Our target is the bacterial sporulation protein YabP: MEEKVRVKRPHRLNMEDRKRIDFTGITDVVSFDPVKVVLESDYGHITIKGEGLHVNRLSVEKGELDLDGRVDSVCYSEAGMKNKQDSFMSRLLR

Our starting design is an 84-residue minibinder: GSIMDITFSFEVPSSKGKEKAFFQVRETENNVQSLLYLKGKNIEVPKEIKGLSVEEYKELIKSTLKKKGLEVKDEEFKVTVTLN

The two are predicted to dock like this:
Amino acid sequence: MEEKVRVKRPHRLNMEDRKRIDFTGITDVVSFDPVKVVLESDYGHITIKGEGLHVNRLSVEKGELDLDGRVDSVCYSEAGMKNKQDSFMSRLLR
Amino acid sequence: GSIMDITFSFEVPSSKGKEKAFFQVRETENNVQSLLYLKGKNIEVPKEIKGLSVEEYKELIKSTLKKKGLEVKDEEFKVTVTLN
Repeated sequence: MEEKVRVKRPHRLNMEDRKRIDFTGITDVVSFDPVKVVLESDYGHITIKGEGLHVNRLSVEKGELDLDGRVDSVCYSEAGMKNKQDSFMSRLLR
Repeated sequence: GSIMDITFSFEVPSSKGKEKAFFQVRETENNVQSLLYLKGKNIEVPKEIKGLSVEEYKELIKSTLKKKGLEVKDEEFKVTVTLN
């Protein structure tokens, strides 16, 4: 009717041998570095740390991203969602 | 064969200040793959057959950005080369 609510994109992660990691539901590549990749999803930011990280395939339309390289960690955070707790503490200290 | 990955990380102006972008090249013996991610989109960049230097890639990125009204200085690129 009058109110539009954006449906969250379903998000999935699949990792194979710590050499390839596939995502769905990616809304943005916030930053990319071969040792650290930051992604945005409707469920928060995703920080991937590793070595030799490379985008094997990216479909912005489908929200799909395939990385290859050694994956050391995958960490979700609330950064980039409505809640900016870390940003709040940073502003308090300025 | 060997694989060489070159990553160019930089920032561009956005409505909310600055946002990050990247250009990535993977060179193998017979093939070059590239990807420019800018403002939430994959941007097509002319495909190259092996042989561009880092400086030549920077010029290619800058010319592509200029067509979109964007400017990035050489010192603002973070360049990482990975050999696999």

The site lies mostly along YabP's strands. It offers nonpolar side chains, including Val29, Phe32, Val55 and Leu58, together with His54 and the acidic Asp28, Asp33 and Asp68. The binder faces it with four strands and a loop. Every structure and binding outcome here is a computational estimate, and none has been measured.

Each trial makes substitutions in the best design so far, initially our starting binder.

## Trial 1

As a result of p.Tyr37Arg + p.Lys41Trp, predicted affinity decreases sharply. The binder's Tyr37 hydrogen-bonds to target Asp28 and the Val29 backbone while resting against Val29 and Leu58. Its Lys41 only grazes target Val60. The variant cannot be placed reliably, but arginine may be a poor replacement for a ring that both packs and positions a hydroxyl.

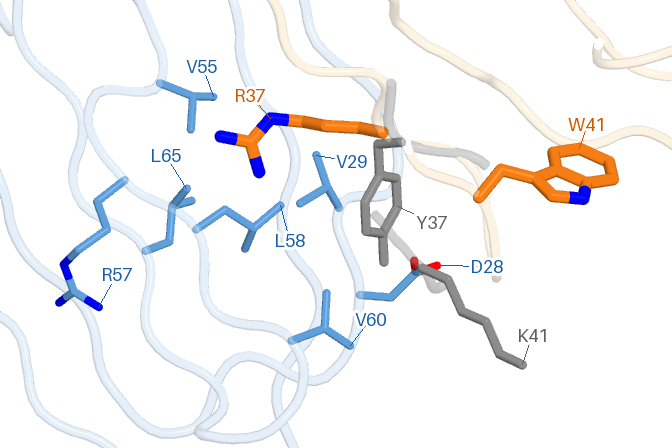
Here p.Tyr37Arg + p.Lys41Trp is overlaid on the earlier pose near target Asp28, Val29, Leu58 and Val60, with old side chains gray, new ones orange and target residues blue. Here and below, any dashes link polar atoms that lie close in one sampled model; the text counts only contacts that most of the models share.

## Trial 2

The p.Asp5Asn + p.Lys41Phe variant, built from the best design so far, is predicted to be the weaker binder. Asp5, on the binder's first strand, lies against target His54. Asparagine removes its charge, and phenylalanine makes the loop more hydrophobic. Without a dependable complex, we cannot say which matters.

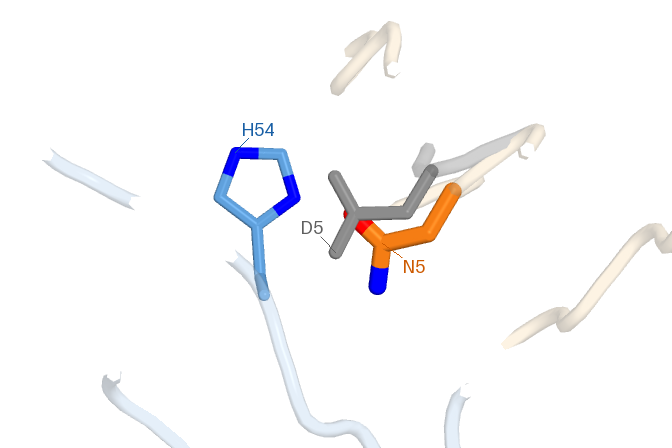
We see p.Asp5Asn beside target His54.

## Trial 3

With p.Leu35Gln + p.Lys78Arg, the binder's computed affinity falls steeply. Leu35, on its third strand, touches target Val55 and Leu58, and Lys78, on its fourth, forms a salt bridge with target Asp33. The new contacts are uncertain. Arginine keeps the charge, so a polar glutamine among nonpolar neighbors seems the likelier problem.

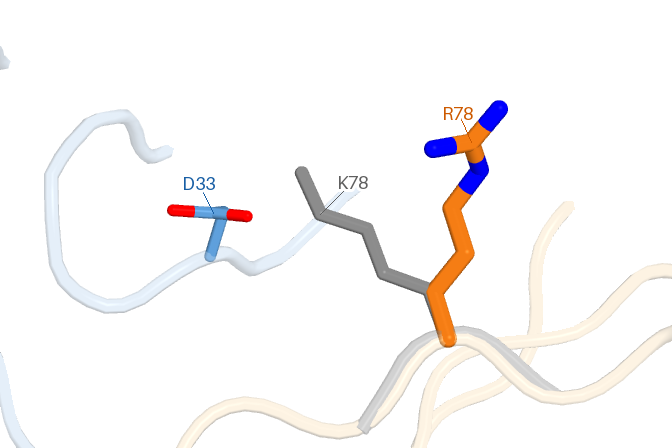
The p.Lys78Arg substitution is overlaid on the earlier pose beside target Asp33.

## Trial 4

Modeling suggests that p.Ser9Tyr + p.Lys20Arg greatly loosens binding. Binder Ser9 hydrogen-bonds to the backbone of target Phe32, and binder Lys20 leans on target Ser31. Both replacements are bulkier and might crowd this strand, though no trustworthy arrangement emerges to show it.

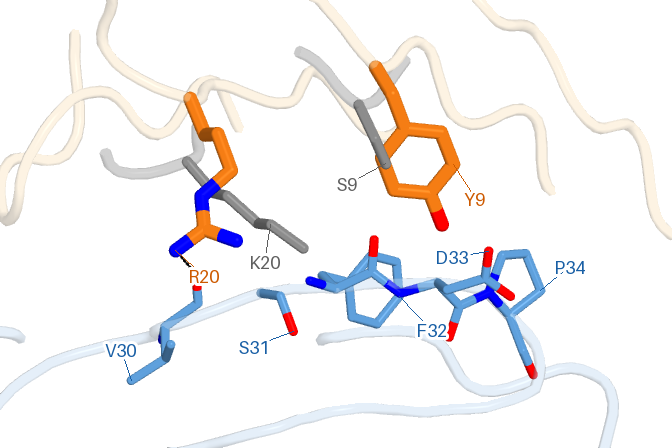
We see p.Ser9Tyr + p.Lys20Arg along target residues Val30 to Pro34.

## Trial 5

As a result of p.Arg26Lys + p.Tyr37Phe, expected affinity decreases greatly. Arg26, on the binder's second strand, packs against and hydrogen-bonds to target His54, and pairs with Asp68. Lysine lacks its flat guanidinium group, while phenylalanine lacks Tyr37's hydroxyl. The variant's placement is unresolved, but even these conservative substitutions could cost hydrogen bonds.

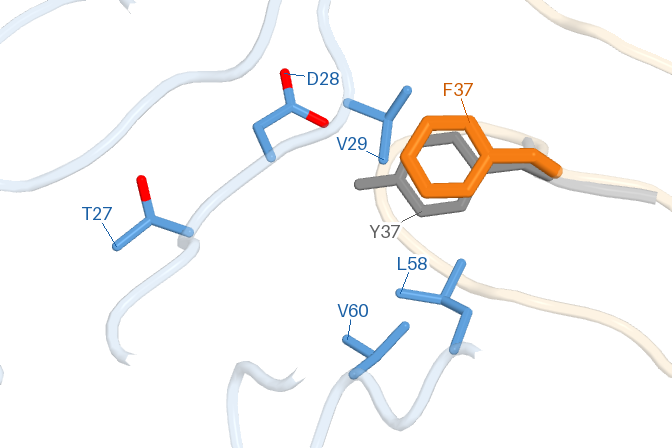
On the earlier pose, p.Tyr37Phe appears near target Asp28, Val29 and Leu58.

## Trial 6

The p.Thr7His + p.Gly40Phe variant is predicted to bind more weakly than the best design so far. Binder His7 keeps threonine's contacts with target Phe32 and Pro34. In the loop, Gly40 brushes target Asp28 and Val60, whereas Phe40 finds no lasting partner.

Elsewhere, binder Asn42 loses target Leu58, and binder Phe22 loses Val29. These losses may outweigh two gains, binder Tyr37 reaching target Val60 and binder Lys39 forming a salt bridge with Asp28.

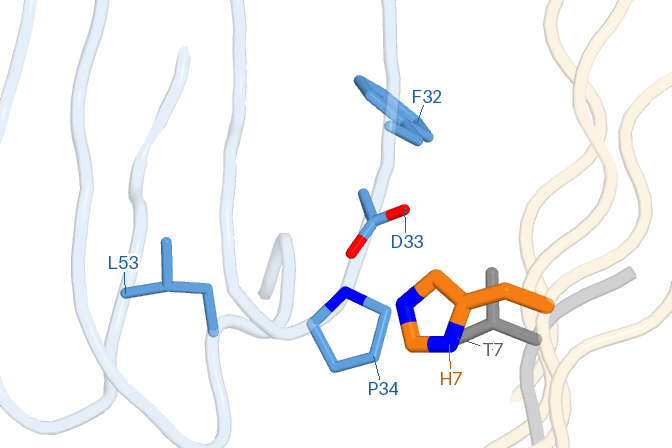
We see p.Thr7His beside target Phe32 and Pro34.

## Trial 7

With p.Asp5Phe + p.Tyr37Met, predicted affinity falls a long way. No reliable complex emerges, so we reason from the old contacts. Methionine cannot reproduce tyrosine's hydrogen bonds to target Asp28 and Val29, and phenylalanine may be too bulky beside target His54.

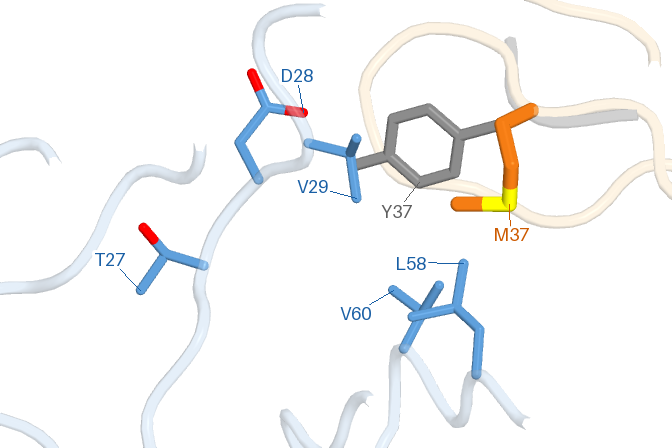
On the earlier pose, p.Tyr37Met appears near target Asp28, Val29 and Leu58.

## Trial 8

Modeling suggests that p.Phe22Tyr + p.Lys41Arg loosens binding considerably. Phe22, on the binder's second strand, sits among target Val29, Phe32 and Val55. Burying a hydroxyl there could be costly, while the loop substitution preserves charge. That remains an inference, since the variant has no convincing placement.

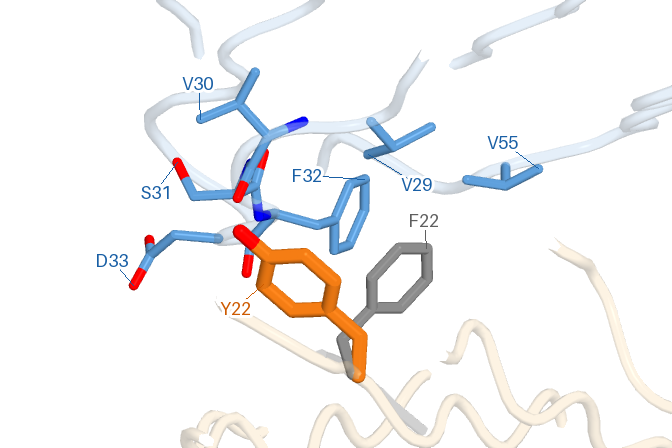
The p.Phe22Tyr substitution is overlaid on the earlier pose among target Val29, Phe32 and Val55.

## Trial 9

As a result of p.Gln24Leu + p.Leu35Glu, computed affinity decreases sharply. Binder Gln24 lies against target His54 and Val55, hydrogen-bonding to the histidine and the valine's backbone. Leucine forfeits those bonds, and glutamate would put a charge against target Val55 and Leu58. Either could hurt, and the new geometry is uncertain.

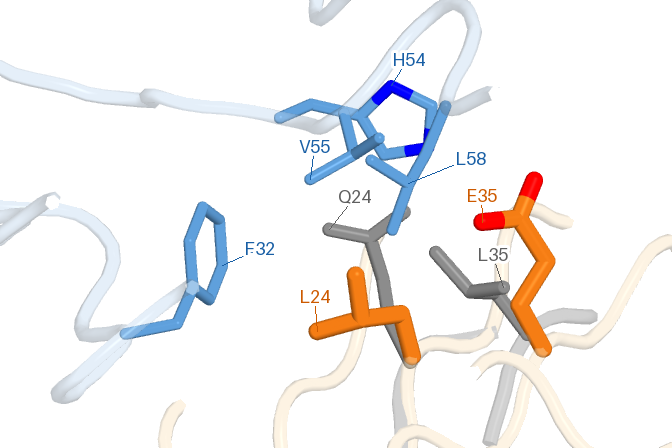
On the earlier pose, p.Gln24Leu + p.Leu35Glu appears near target His54, Val55 and Leu58.

## Trial 10

The p.Asp5Asn + p.Asn42Ser variant is expected to be much the weaker binder. The binder's loop residue Asn42 touches target Leu58 and hydrogen-bonds to its backbone. Serine may be too short to do so, which could explain a larger drop than in trial 2, where p.Asp5Asn has a different partner. We have no dependable structure to check.

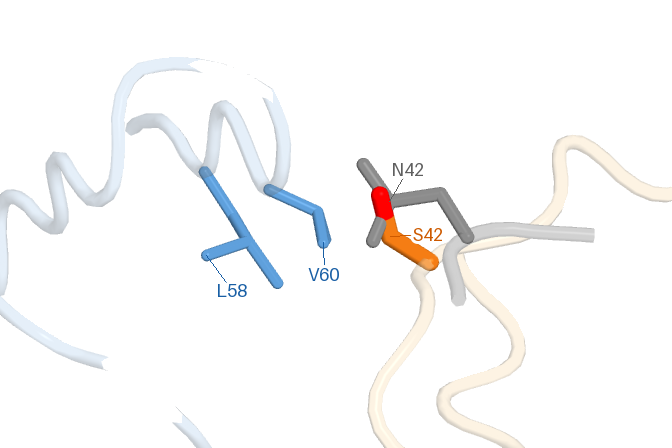
The p.Asn42Ser substitution is overlaid on the earlier pose beside target Leu58 and Val60.

## Trial 11

With p.Lys20Ala + p.Phe22Tyr, modeled affinity falls steeply. The bound arrangement is unclear, but alanine removes most of the side chain that meets target Ser31. Both variants carrying Tyr22 fare badly, which casts suspicion on its hydroxyl without isolating it.

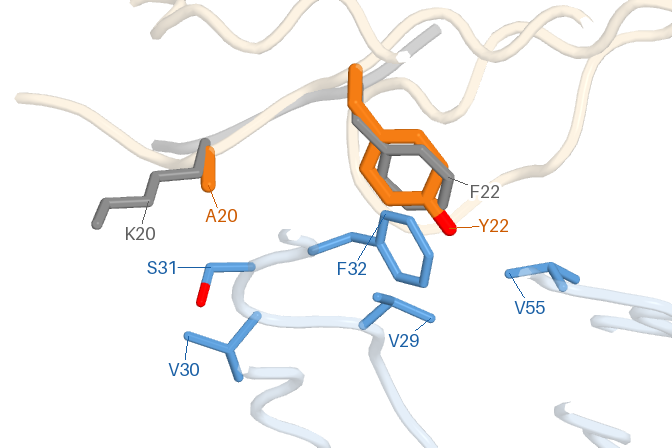
On the earlier pose, p.Lys20Ala + p.Phe22Tyr appears near target Val29, Ser31 and Phe32.

## Trial 12

The modeled complex suggests that p.Gln24Phe + p.Lys41Trp greatly tightens binding. On the binder's second strand, Phe24 gives up glutamine's hydrogen bonds, keeps the packing against target His54 and Val55, and reaches Phe32. Trp41, like the lysine, only skims target Val60.

Nearby, binder Lys20 trades target Ser31 for a hydrogen bond to the Val30 backbone, while binder Phe22 picks up Ser31 and Leu35 picks up Asn56. Binder Thr7 loses Pro34, and Ser9 loses its hydrogen bond.

An aromatic ring plausibly fills this nonpolar patch better than glutamine, and perhaps better than the leucine of trial 9, though the partner substitutions cloud both comparisons. We carry both substitutions forward in the new best design so far.

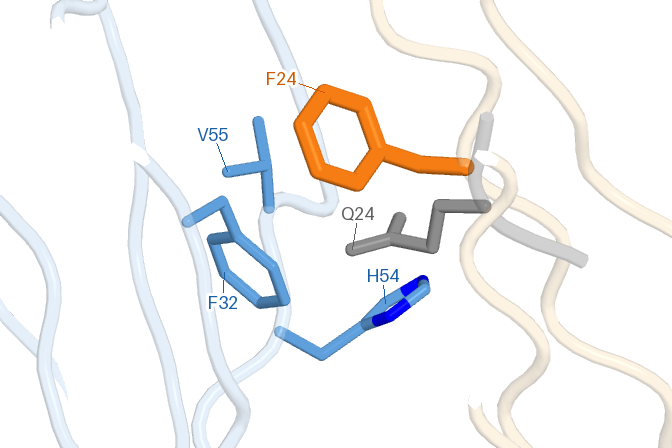
We see p.Gln24Phe with target Phe32, His54 and Val55.

## Trial 13

As a result of p.Gly40Tyr + p.Thr80Ile, predicted affinity increases. Neither glycine nor tyrosine at binder position 40 holds a target contact. On the fourth strand, Ile80 rests on target Pro34, as threonine does, and may suit that nonpolar ring better. Yet binder Lys20 loses its backbone hydrogen bond and Leu35 loses target Val55, so contacts alone do not explain the gain. Both substitutions join the best design so far.

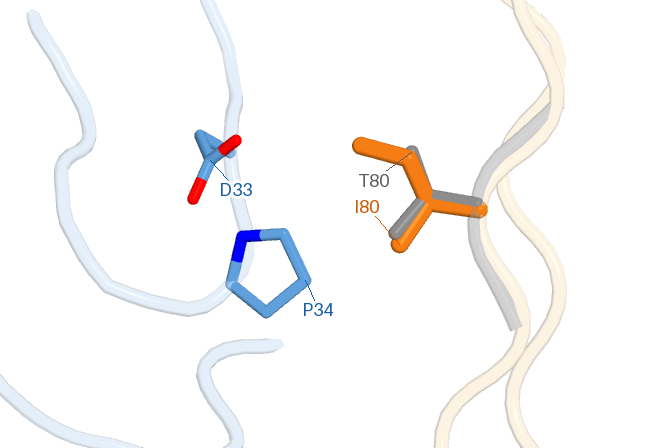
We see p.Thr80Ile beside target Asp33 and Pro34.

## Trial 14

The p.Asp5Thr + p.Arg26Thr variant, built from this updated design, is predicted to bind far more weakly. Both original residues touch target His54, and Arg26 also forms the salt bridge with Asp68. The variant cannot be positioned with confidence, but a short, neutral threonine would give up that bridge.

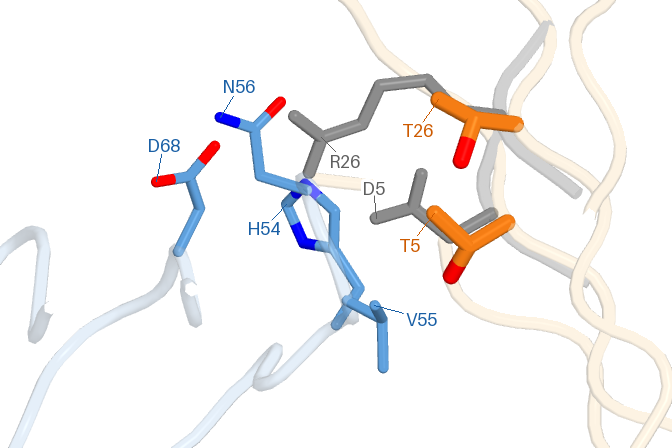
We see p.Asp5Thr + p.Arg26Thr near target His54 and Asp68.

## Trial 15

With p.Asp5Ser + p.Arg26Lys, expected affinity falls sharply. Lysine could in principle still pair with target Asp68, yet no reliable complex appears. Arginine's shape may matter against target His54, or losing binder Asp5 may be costly in itself.

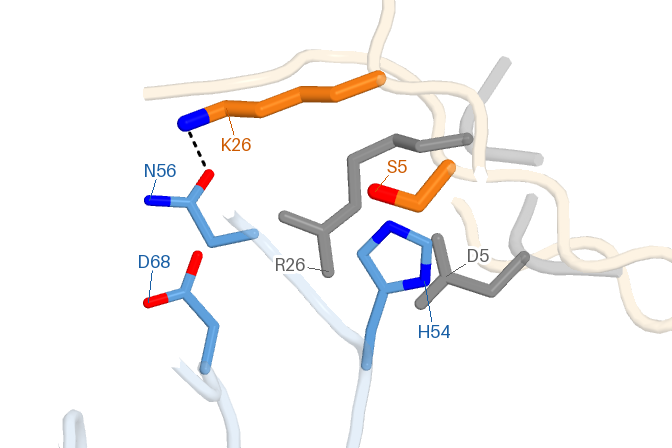
We see p.Asp5Ser + p.Arg26Lys near target His54, Asn56 and Asp68.

## Trial 16

Modeling suggests that p.Phe22Arg + p.Phe24His greatly loosens binding relative to the best design so far. There, binder Phe22 covers target Val29, Ser31 and Phe32, while binder Phe24 covers Phe32 and Val55. The new contacts are unresolved, but charged and polar replacements probably suit this largely hydrophobic surface poorly.

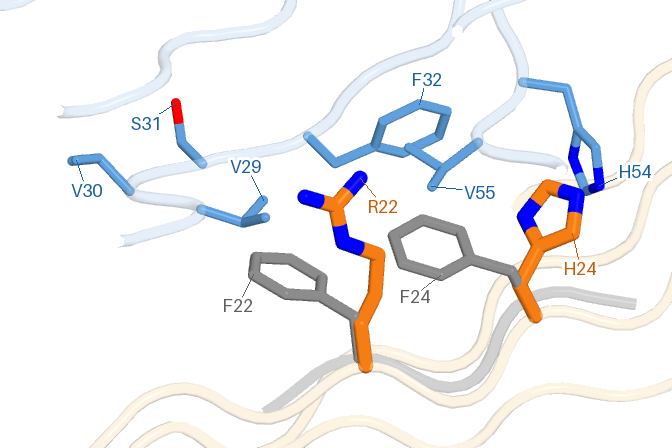
On the earlier pose, p.Phe22Arg + p.Phe24His appears near target Val29, Phe32 and Val55.

## What YabP wants

The overall best design carries p.Gln24Phe + p.Gly40Tyr + p.Lys41Trp + p.Thr80Ile and is predicted to bind far better than the start, with a confidently modeled interface.

Here is its sequence: GSIMDITFSFEVPSSKGKEKAFFFVRETENNVQSLLYLKYWNIEVPKEIKGLSVEEYKELIKSTLKKKGLEVKDEEFKVIVTLN

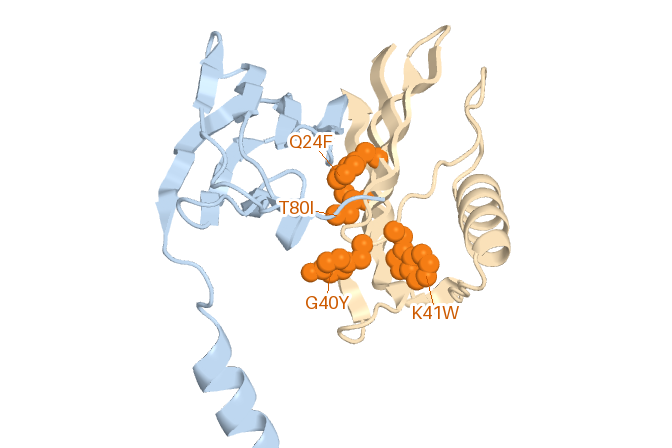
The whole final complex shows the target in pale blue, the binder in pale orange and the side chains that differ from the start as orange spheres.

Because the substitutions come in pairs, our lessons about single positions are inferences. The predictions favor a hydrophobic center, with binder Phe22 and Phe24 over target Val29, Phe32 and Val55. On its flanks, binder Leu35 meets target Arg57 and Leu58, Thr7 meets Phe32, and Ile80 meets Pro34.

Around that center, they favor specific polar partners: binder Tyr37 hydrogen-bonding to target Asp28 and the Val29 backbone, Arg26 pairing with target Asp68, and Asp5 beside target His54. Binder Lys39, never varied, adds salt bridges to target Asp28 and Glu40. Aromatic residues at loop positions 40 and 41 are accommodated but have no clear interface role.

The predictions argue against adding polarity or charge at binder positions 22 and 35, making Phe24 polar again, or replacing Asp5, Arg26 or Tyr37, even with close chemical relatives.